# Designing a minibinder against YjdI

This site on YjdI, an uncharacterized protein from Escherichia coli O157:H7, sets aromatic rings beside flexible, positively charged loops. A binder must cover nonpolar surface while accommodating polar groups that lose their surrounding water.

Target sequence: MDQALLDGGYRCYTGEKIDVYFNTAICQHSGNCVRGNGKLFNLKRKPWIMPDEVDVATVVKVIDTCPSGALKYRHK

Starting binder, 73 residues: SYRREFEAIGRKYFGDDDDAIAAFIVLYGYIERGDPKYERDMRELARAYGITDEREIEDLMRDVREAAERLHQ

The predicted pose of the binder on its target:
Amino acid sequence: MDQALLDGGYRCYTGEKIDVYFNTAICQHSGNCVRGNGKLFNLKRKPWIMPDEVDVATVVKVIDTCPSGALKYRHK
Amino acid sequence: SYRREFEAIGRKYFGDDDDAIAAFIVLYGYIERGDPKYERDMRELARAYGITDEREIEDLMRDVREAAERLHQ
Repeated sequence: MDQALLDGGYRCYTGEKIDVYFNTAICQHSGNCVRGNGKLFNLKRKPWIMPDEVDVATVVKVIDTCPSGALKYRHK
Repeated sequence: SYRREFEAIGRKYFGDDDDAIAAFIVLYGYIERGDPKYERDMRELARAYGITDEREIEDLMRDVREAAERLHQ
């Protein structure tokens, strides 16, 4: 886990090969970033971010196209 | 601060479940956009995180609609 992201208010959603971090305070109140992949992001389940539902390259691509900084990732 | 209002609503119904509150805040943007299917999604989110009493779900939806109306002013 990346402690600097946790200290910055990001919540970690842990995966086997990659972690995803989300920060609600940075969120621009837009669903576009989190609508990019319904296997990775699904607001109708708990937890709503599941990094292991897609390959690592897909996680990276989806998050890299999000402009707000509310989503980060860290390889293991 | 409109985000602060939605955090307060989230805590009222989801307590200390920060995952639920985060998911709830993400759906806030859908409500601002006026997409009618987002109300269905909000009800489904509430059920996924353990709110199954229809009266409580309707109270949640009323609070969300009132907050969204204030954001348009």

All structures and binding effects here are computed; none comes from experiment. Each variant is compared with the reference, the best design so far, initially the starting binder.

## D18E, L45M, Y49F

Problem. Does combining D to E at position 18, L to M at 45 and Y to F at 49 help or hurt?

Solution. Neither, by prediction. Binder E18 and M45 make fuller contact with target R11 and L43, respectively. Lacking a hydroxyl, F49 loses the hydrogen bond to target R45's backbone but reaches W48. The reference stands.

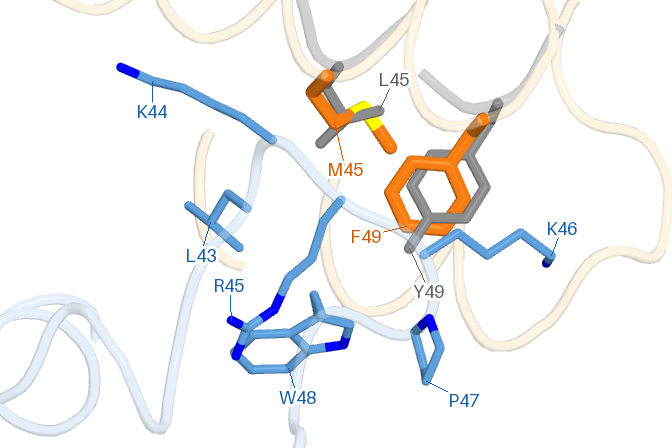
Y to F at position 49 and L to M at 45 (old gray, new orange), near target L43, R45 and W48 (blue). Each close-up shows one of several predicted models, with close polar atoms joined by dashes; the description keeps to bonds found in a majority of the models.

## E7S, L27W, Y28L

Problem. With E to S at position 7, L to W at 27 and Y to L at 28, would binding strengthen?

Solution. No, it is predicted to weaken, so the reference stays. Binder L28 loses tyrosine's contact with target H29, W27 still meets target L43, and position 7 makes no lasting contact. Tryptophan's bulk may fit poorly, but its effect is not isolated.

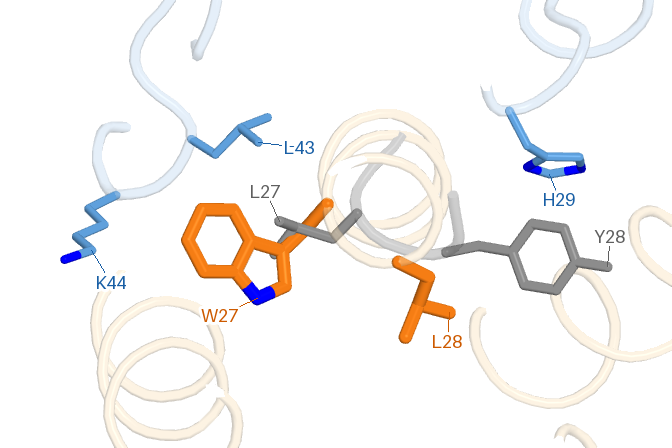
L to W at position 27 and Y to L at 28, near target H29 and L43.

## R3E, A22S

Problem. What's the binding verdict on R to E at position 3 and A to S at 22?

Solution. Favorable: stronger predicted binding. On the binder's second helix, S22 keeps alanine's contact with target F22 and adds hydrogen bonds to Y13 and W48. A small hydroxyl plausibly suits these rings' polar groups. On the first helix, E3 adds contact with target Q28. Both substitutions enter the reference.

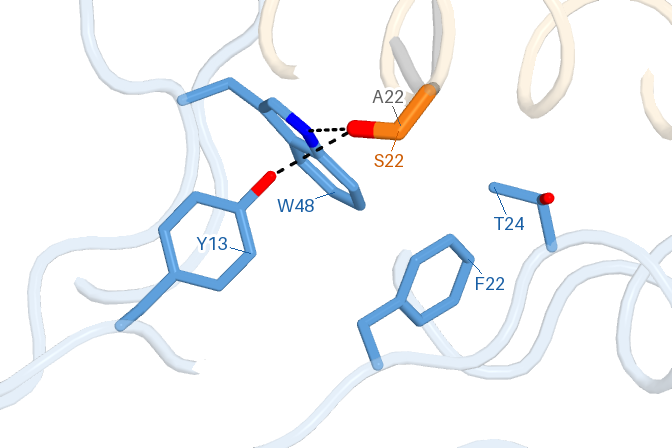
A to S at position 22, near target Y13, F22 and W48.

## D18E, I25L

Problem. Does D to E at position 18 with I to L at 25 help or hurt?

Solution. Neither, in the model. Binder E18 rests against target R11, and L25 reaches target Q28 as well as T24. Binder E3 meanwhile loses Q28, so gains and losses may cancel. Neither substitution is kept.

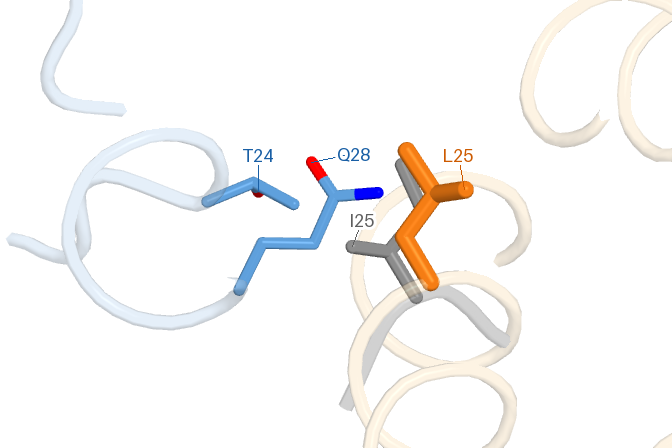
I to L at position 25, near target T24 and Q28.

## Y2L, E3R

Problem. If the binder carried Y to L at position 2 and E to R at 3, would binding strengthen?

Solution. No, predicted binding stays similar, and the reference holds. Binder L2 loses a glancing contact with target Q28, while R3 hydrogen-bonds to it. Restoring arginine at little apparent cost suggests that S22 drives the earlier gain.

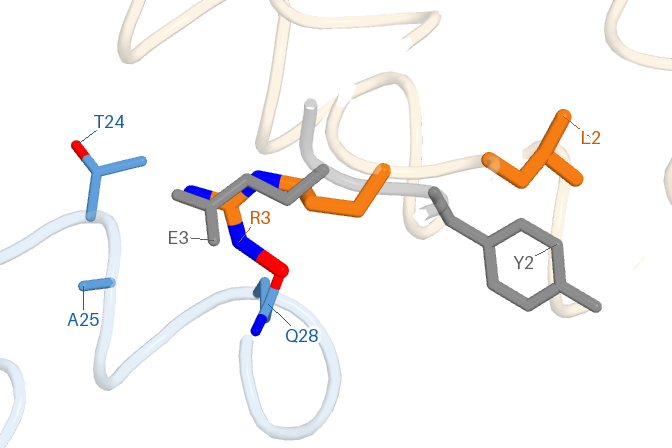
E to R at position 3 and Y to L at 2 near target Q28, with the old binder overlaid on the new pose.

## D19V, Y28S

Problem. What's the verdict on D to V at position 19 and Y to S at 28?

Solution. Indifferent: no real predicted change. Binder V19 gives up the hydrogen bond to target Y13 but still lies against Y13 and P47 and adds R11, perhaps compensating. Position 28 has no persistent contact in either model. Neither substitution is retained.

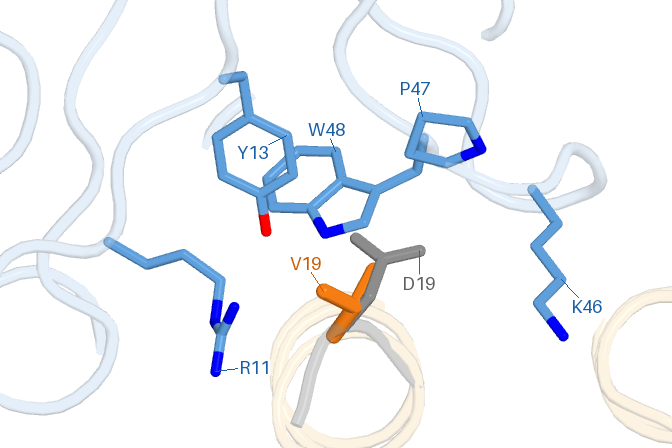
D to V at position 19, near target R11, Y13 and P47.

## E39R, Y49N

Problem. Does E to R at position 39 with Y to N at 49 help or hurt?

Solution. It helps predicted binding, and both join the reference. On the binder's third helix, N49 hydrogen-bonds to target K46, replacing tyrosine's bond to the R45 backbone. Binder D19 gains a salt bridge to K46, suggesting that a smaller neighbor lets this lysine settle among polar partners. Position 39 stays off the interface.

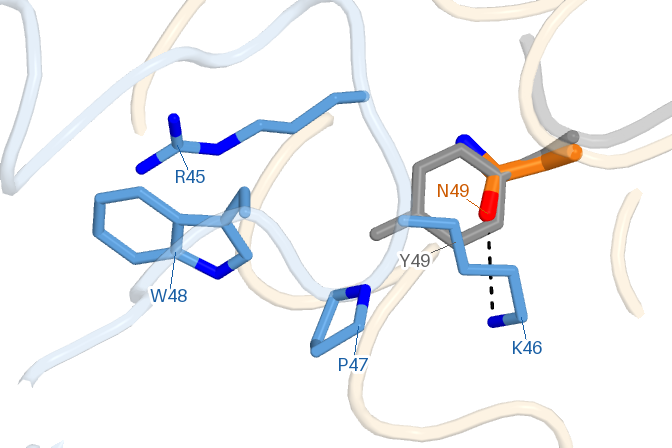
Y to N at position 49, near target R45 and K46.

## E56A, A67F

Problem. With E to A at position 56 and A to F at 67, would binding strengthen?

Solution. Yes, by prediction, and this becomes the reference. Neither fourth-helix position steadily touches the target, before or after, so their contacts do not explain the gain. Elsewhere, binder S22 recovers a hydrogen bond to target Y13 that the previous reference lacks.

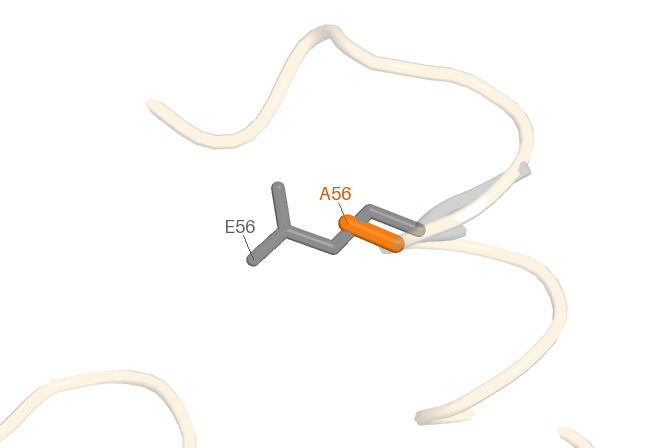
E to A at position 56, with no target residue close enough to draw.

## E44D, E54P

Problem. What's the verdict on E to D at position 44 and E to P at 54?

Solution. Indifferent: computed binding barely moves. The shorter binder D44 adds a salt bridge to target K44, but binder I25 loses target T24, possibly offsetting it. Position 54 remains outside the interface. The reference stands.

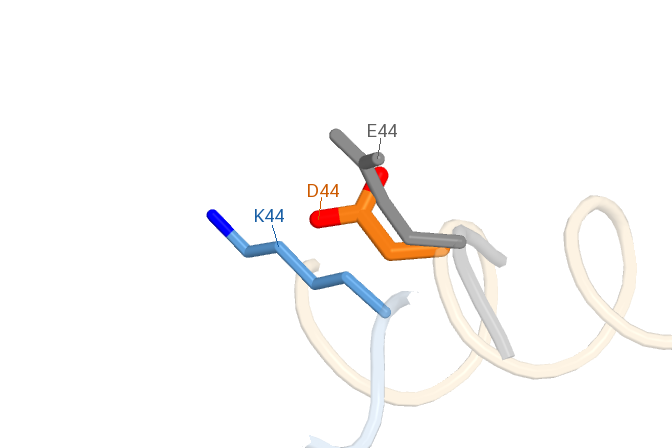
E to D at position 44, near target K44.

## R40T, R47I

Problem. Does R to T at position 40 with R to I at 47 help or hurt?

Solution. Neither, the prediction says, and both are dropped. Binder T40 removes a positive charge near target K44, while position 47 has no steady partner either way. Water may already screen that repulsion, leaving little to gain.

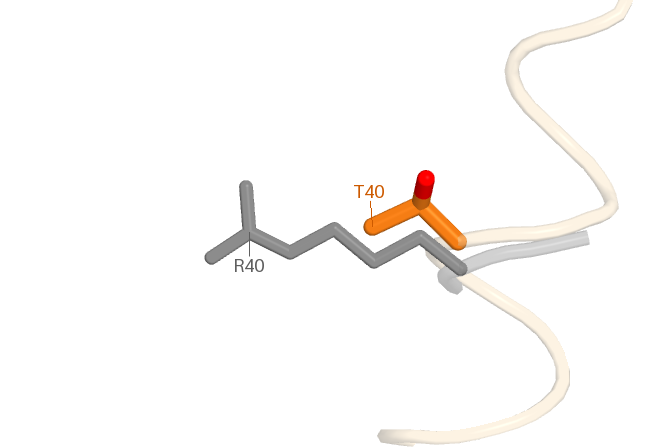
R to T at position 40, with no target residue close enough to draw.

## D19L, R33Y

Problem. If the binder carried D to L at position 19 and R to Y at 33, would binding strengthen?

Solution. No, predicted binding weakens greatly. Binder L19 touches target R11 and K46 but loses Y13, P47 and the K46 salt bridge, while binder S22 loses its bond to target W48. Y33 trades a hydrogen bond to target H29's backbone for contact with S30 and G31. The lost polar network is a likely cause. The reference stays.

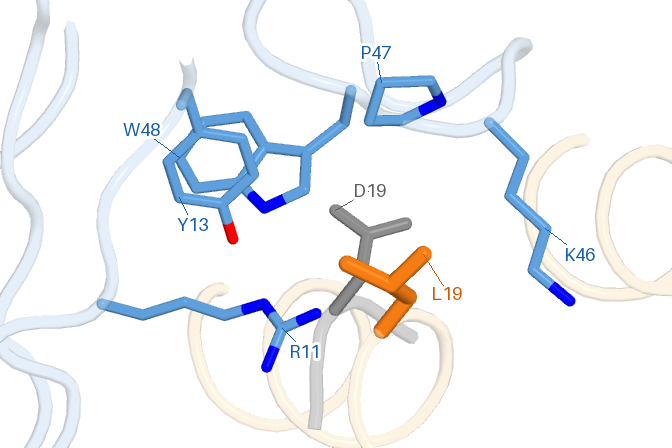
D to L at position 19, near target Y13, K46 and P47.

## E3R, Y28F

Problem. What's the verdict on E to R at position 3 and Y to F at 28?

Solution. Indifferent: modelled binding is similar, and neither is kept. Binder R3 hydrogen-bonds to target H29, as glutamate does, and adds a bond to T24's backbone. F28 preserves the ring contact with target H29, so tyrosine's hydroxyl appears dispensable.

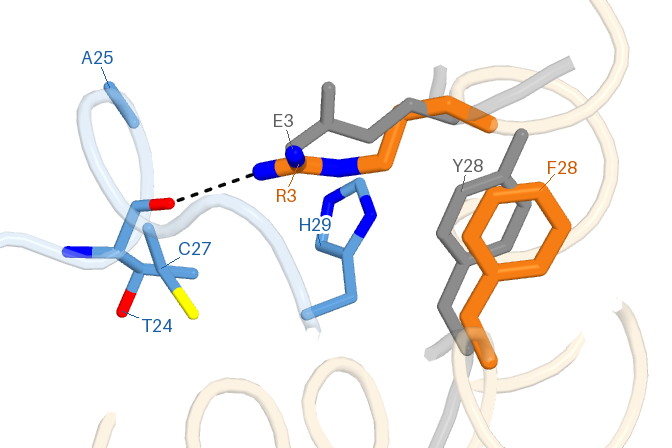
E to R at position 3 and Y to F at 28, near target T24 and H29.

## D17N, R33D, L45F

Problem. Does combining D to N at position 17, R to D at 33 and L to F at 45 help or hurt?

Solution. It hurts predicted binding badly, and the reference holds. In the binder's loop, N17 reduces a salt bridge with target K46 to a hydrogen bond, and binder N49 loses its bond to that lysine. D33 pairs with target R35 but releases H29's backbone, while F45 leans on target L43. Losses around K46 may outweigh the gains, though no substitution is isolated.

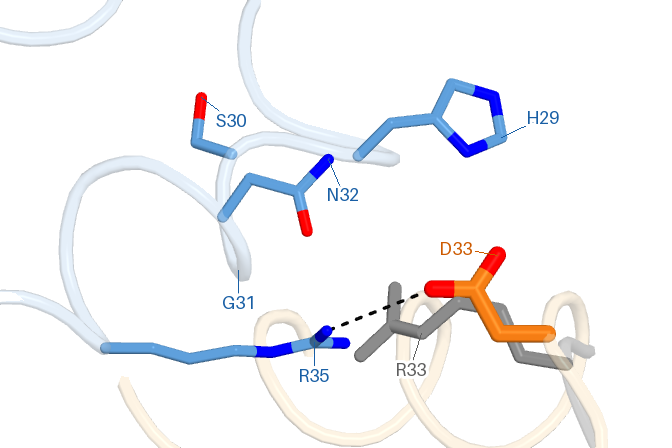
R to D at position 33, near target H29 and R35.

## I21L, L45M, E54P

Problem. With I to L at position 21, L to M at 45 and E to P at 54, would binding strengthen?

Solution. No, it is expected to stay about the same. Binder M45 meets target L43 more fully, apparently to little effect, and positions 21 and 54 still lack steady contacts. None is carried forward.

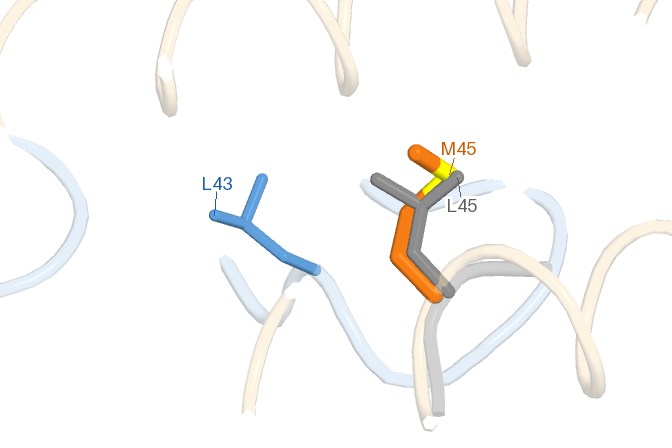
L to M at position 45, near target L43.

## I25M, E44D, L45M

Problem. What's the verdict on I to M at position 25, E to D at 44 and L to M at 45?

Solution. Favorable: stronger computed binding, and all three enter the reference. Binder D44 gains a salt bridge to target K44, M25 maintains contact with target T24, and M45, like leucine, only grazes target L43. The earlier D44 variant loses T24, so flexible M25 may allow both contacts at once.

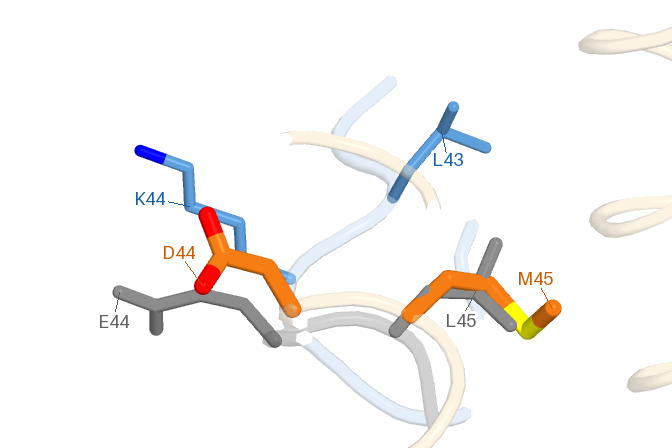
E to D at position 44 and L to M at 45, near target L43 and K44.

## Y28F, Y30R, A56E

Problem. Does combining Y to F at position 28, Y to R at 30 and A to E at 56 help or hurt?

Solution. Neither, by prediction. Binder F28 loosens contact with target Q28, R30 brings like charge near target R35, and position 56 remains uninvolved. A new contact between binder M25 and Q28 may compensate. The reference stands.

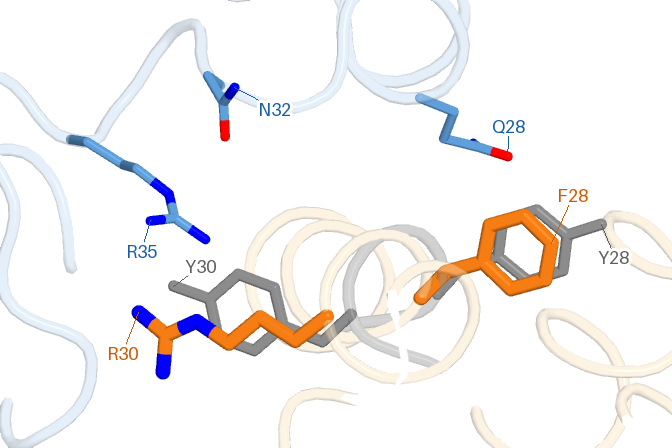
Y to R at position 30 and Y to F at 28, near target Q28 and R35.

## E3Q, D19Q

Problem. If the binder carried E to Q at position 3 and D to Q at 19, would binding strengthen?

Solution. No, predicted binding falls sharply, and both are discarded. Binder Q3 loses hydrogen bonds to target Q28 and H29. Longer and uncharged, Q19 loses target Y13 and the K46 salt bridge. Leucine here also loses Y13, whereas the tolerated valine keeps it, suggesting that compact shape matters alongside charge.

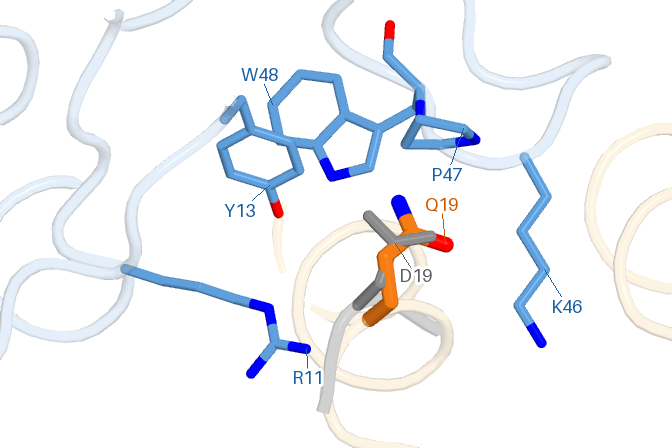
D to Q at position 19, near target Y13, K46 and P47.

## N49Y, A56E

Problem. What's the verdict on N to Y at position 49 and A to E at 56?

Solution. Unfavorable: weaker predicted binding, so neither is kept. Binder Y49 hydrogen-bonds to target W48's backbone instead of K46, and binder D19 and D44 lose their salt bridges. Position 56 makes no steady contact and tolerates glutamate in an earlier variant, making tyrosine the likelier cause.

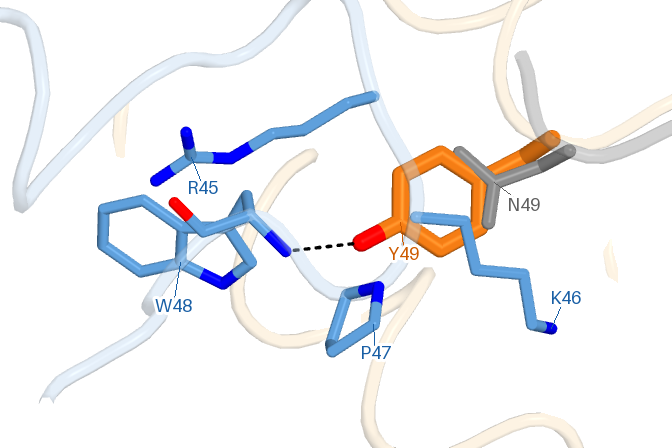
N to Y at position 49, near target K46 and W48.

## What this target wants

The best design combines R to E at position 3, A to S at 22, I to M at 25, E to R at 39, E to D at 44, L to M at 45, Y to N at 49, E to A at 56 and A to F at 67. Its predicted binding is far better than the starting binder's, and its interface is modelled with confidence.

Final sequence: SYEREFEAIGRKYFGDDDDAISAFMVLYGYIERGDPKYRRDMRDMARANGITDERAIEDLMRDVREFAERLHQ

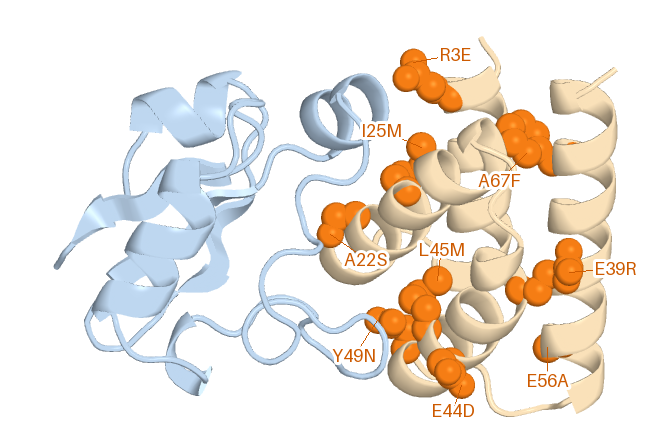
The final complex, with the target pale blue, the binder pale orange and side chains that differ from the start as orange spheres.

The predictions favor short polar side chains around the target's lysines: binder D17, D19 and N49 at K46, and binder D44 at K44. They also favor a small hydroxyl at binder position 22, bridging target Y13 and W48. Nonpolar packing surrounds this network, with binder A23 and V26 on target W48, M25 on target T24 and L27 on target L43. Binder position 3 accepts glutamate or arginine, both able to hydrogen-bond to target Q28 or H29.

Because substitutions come in groups, individual roles remain inferences. The predictions disfavor variants that put leucine or glutamine at binder position 19, return tyrosine to 49, pair W27 with L28, or combine N17 with D33 and F45. They give little reward for extra packing on target L43, and favor keeping the polar network around target K46 and Y13 intact.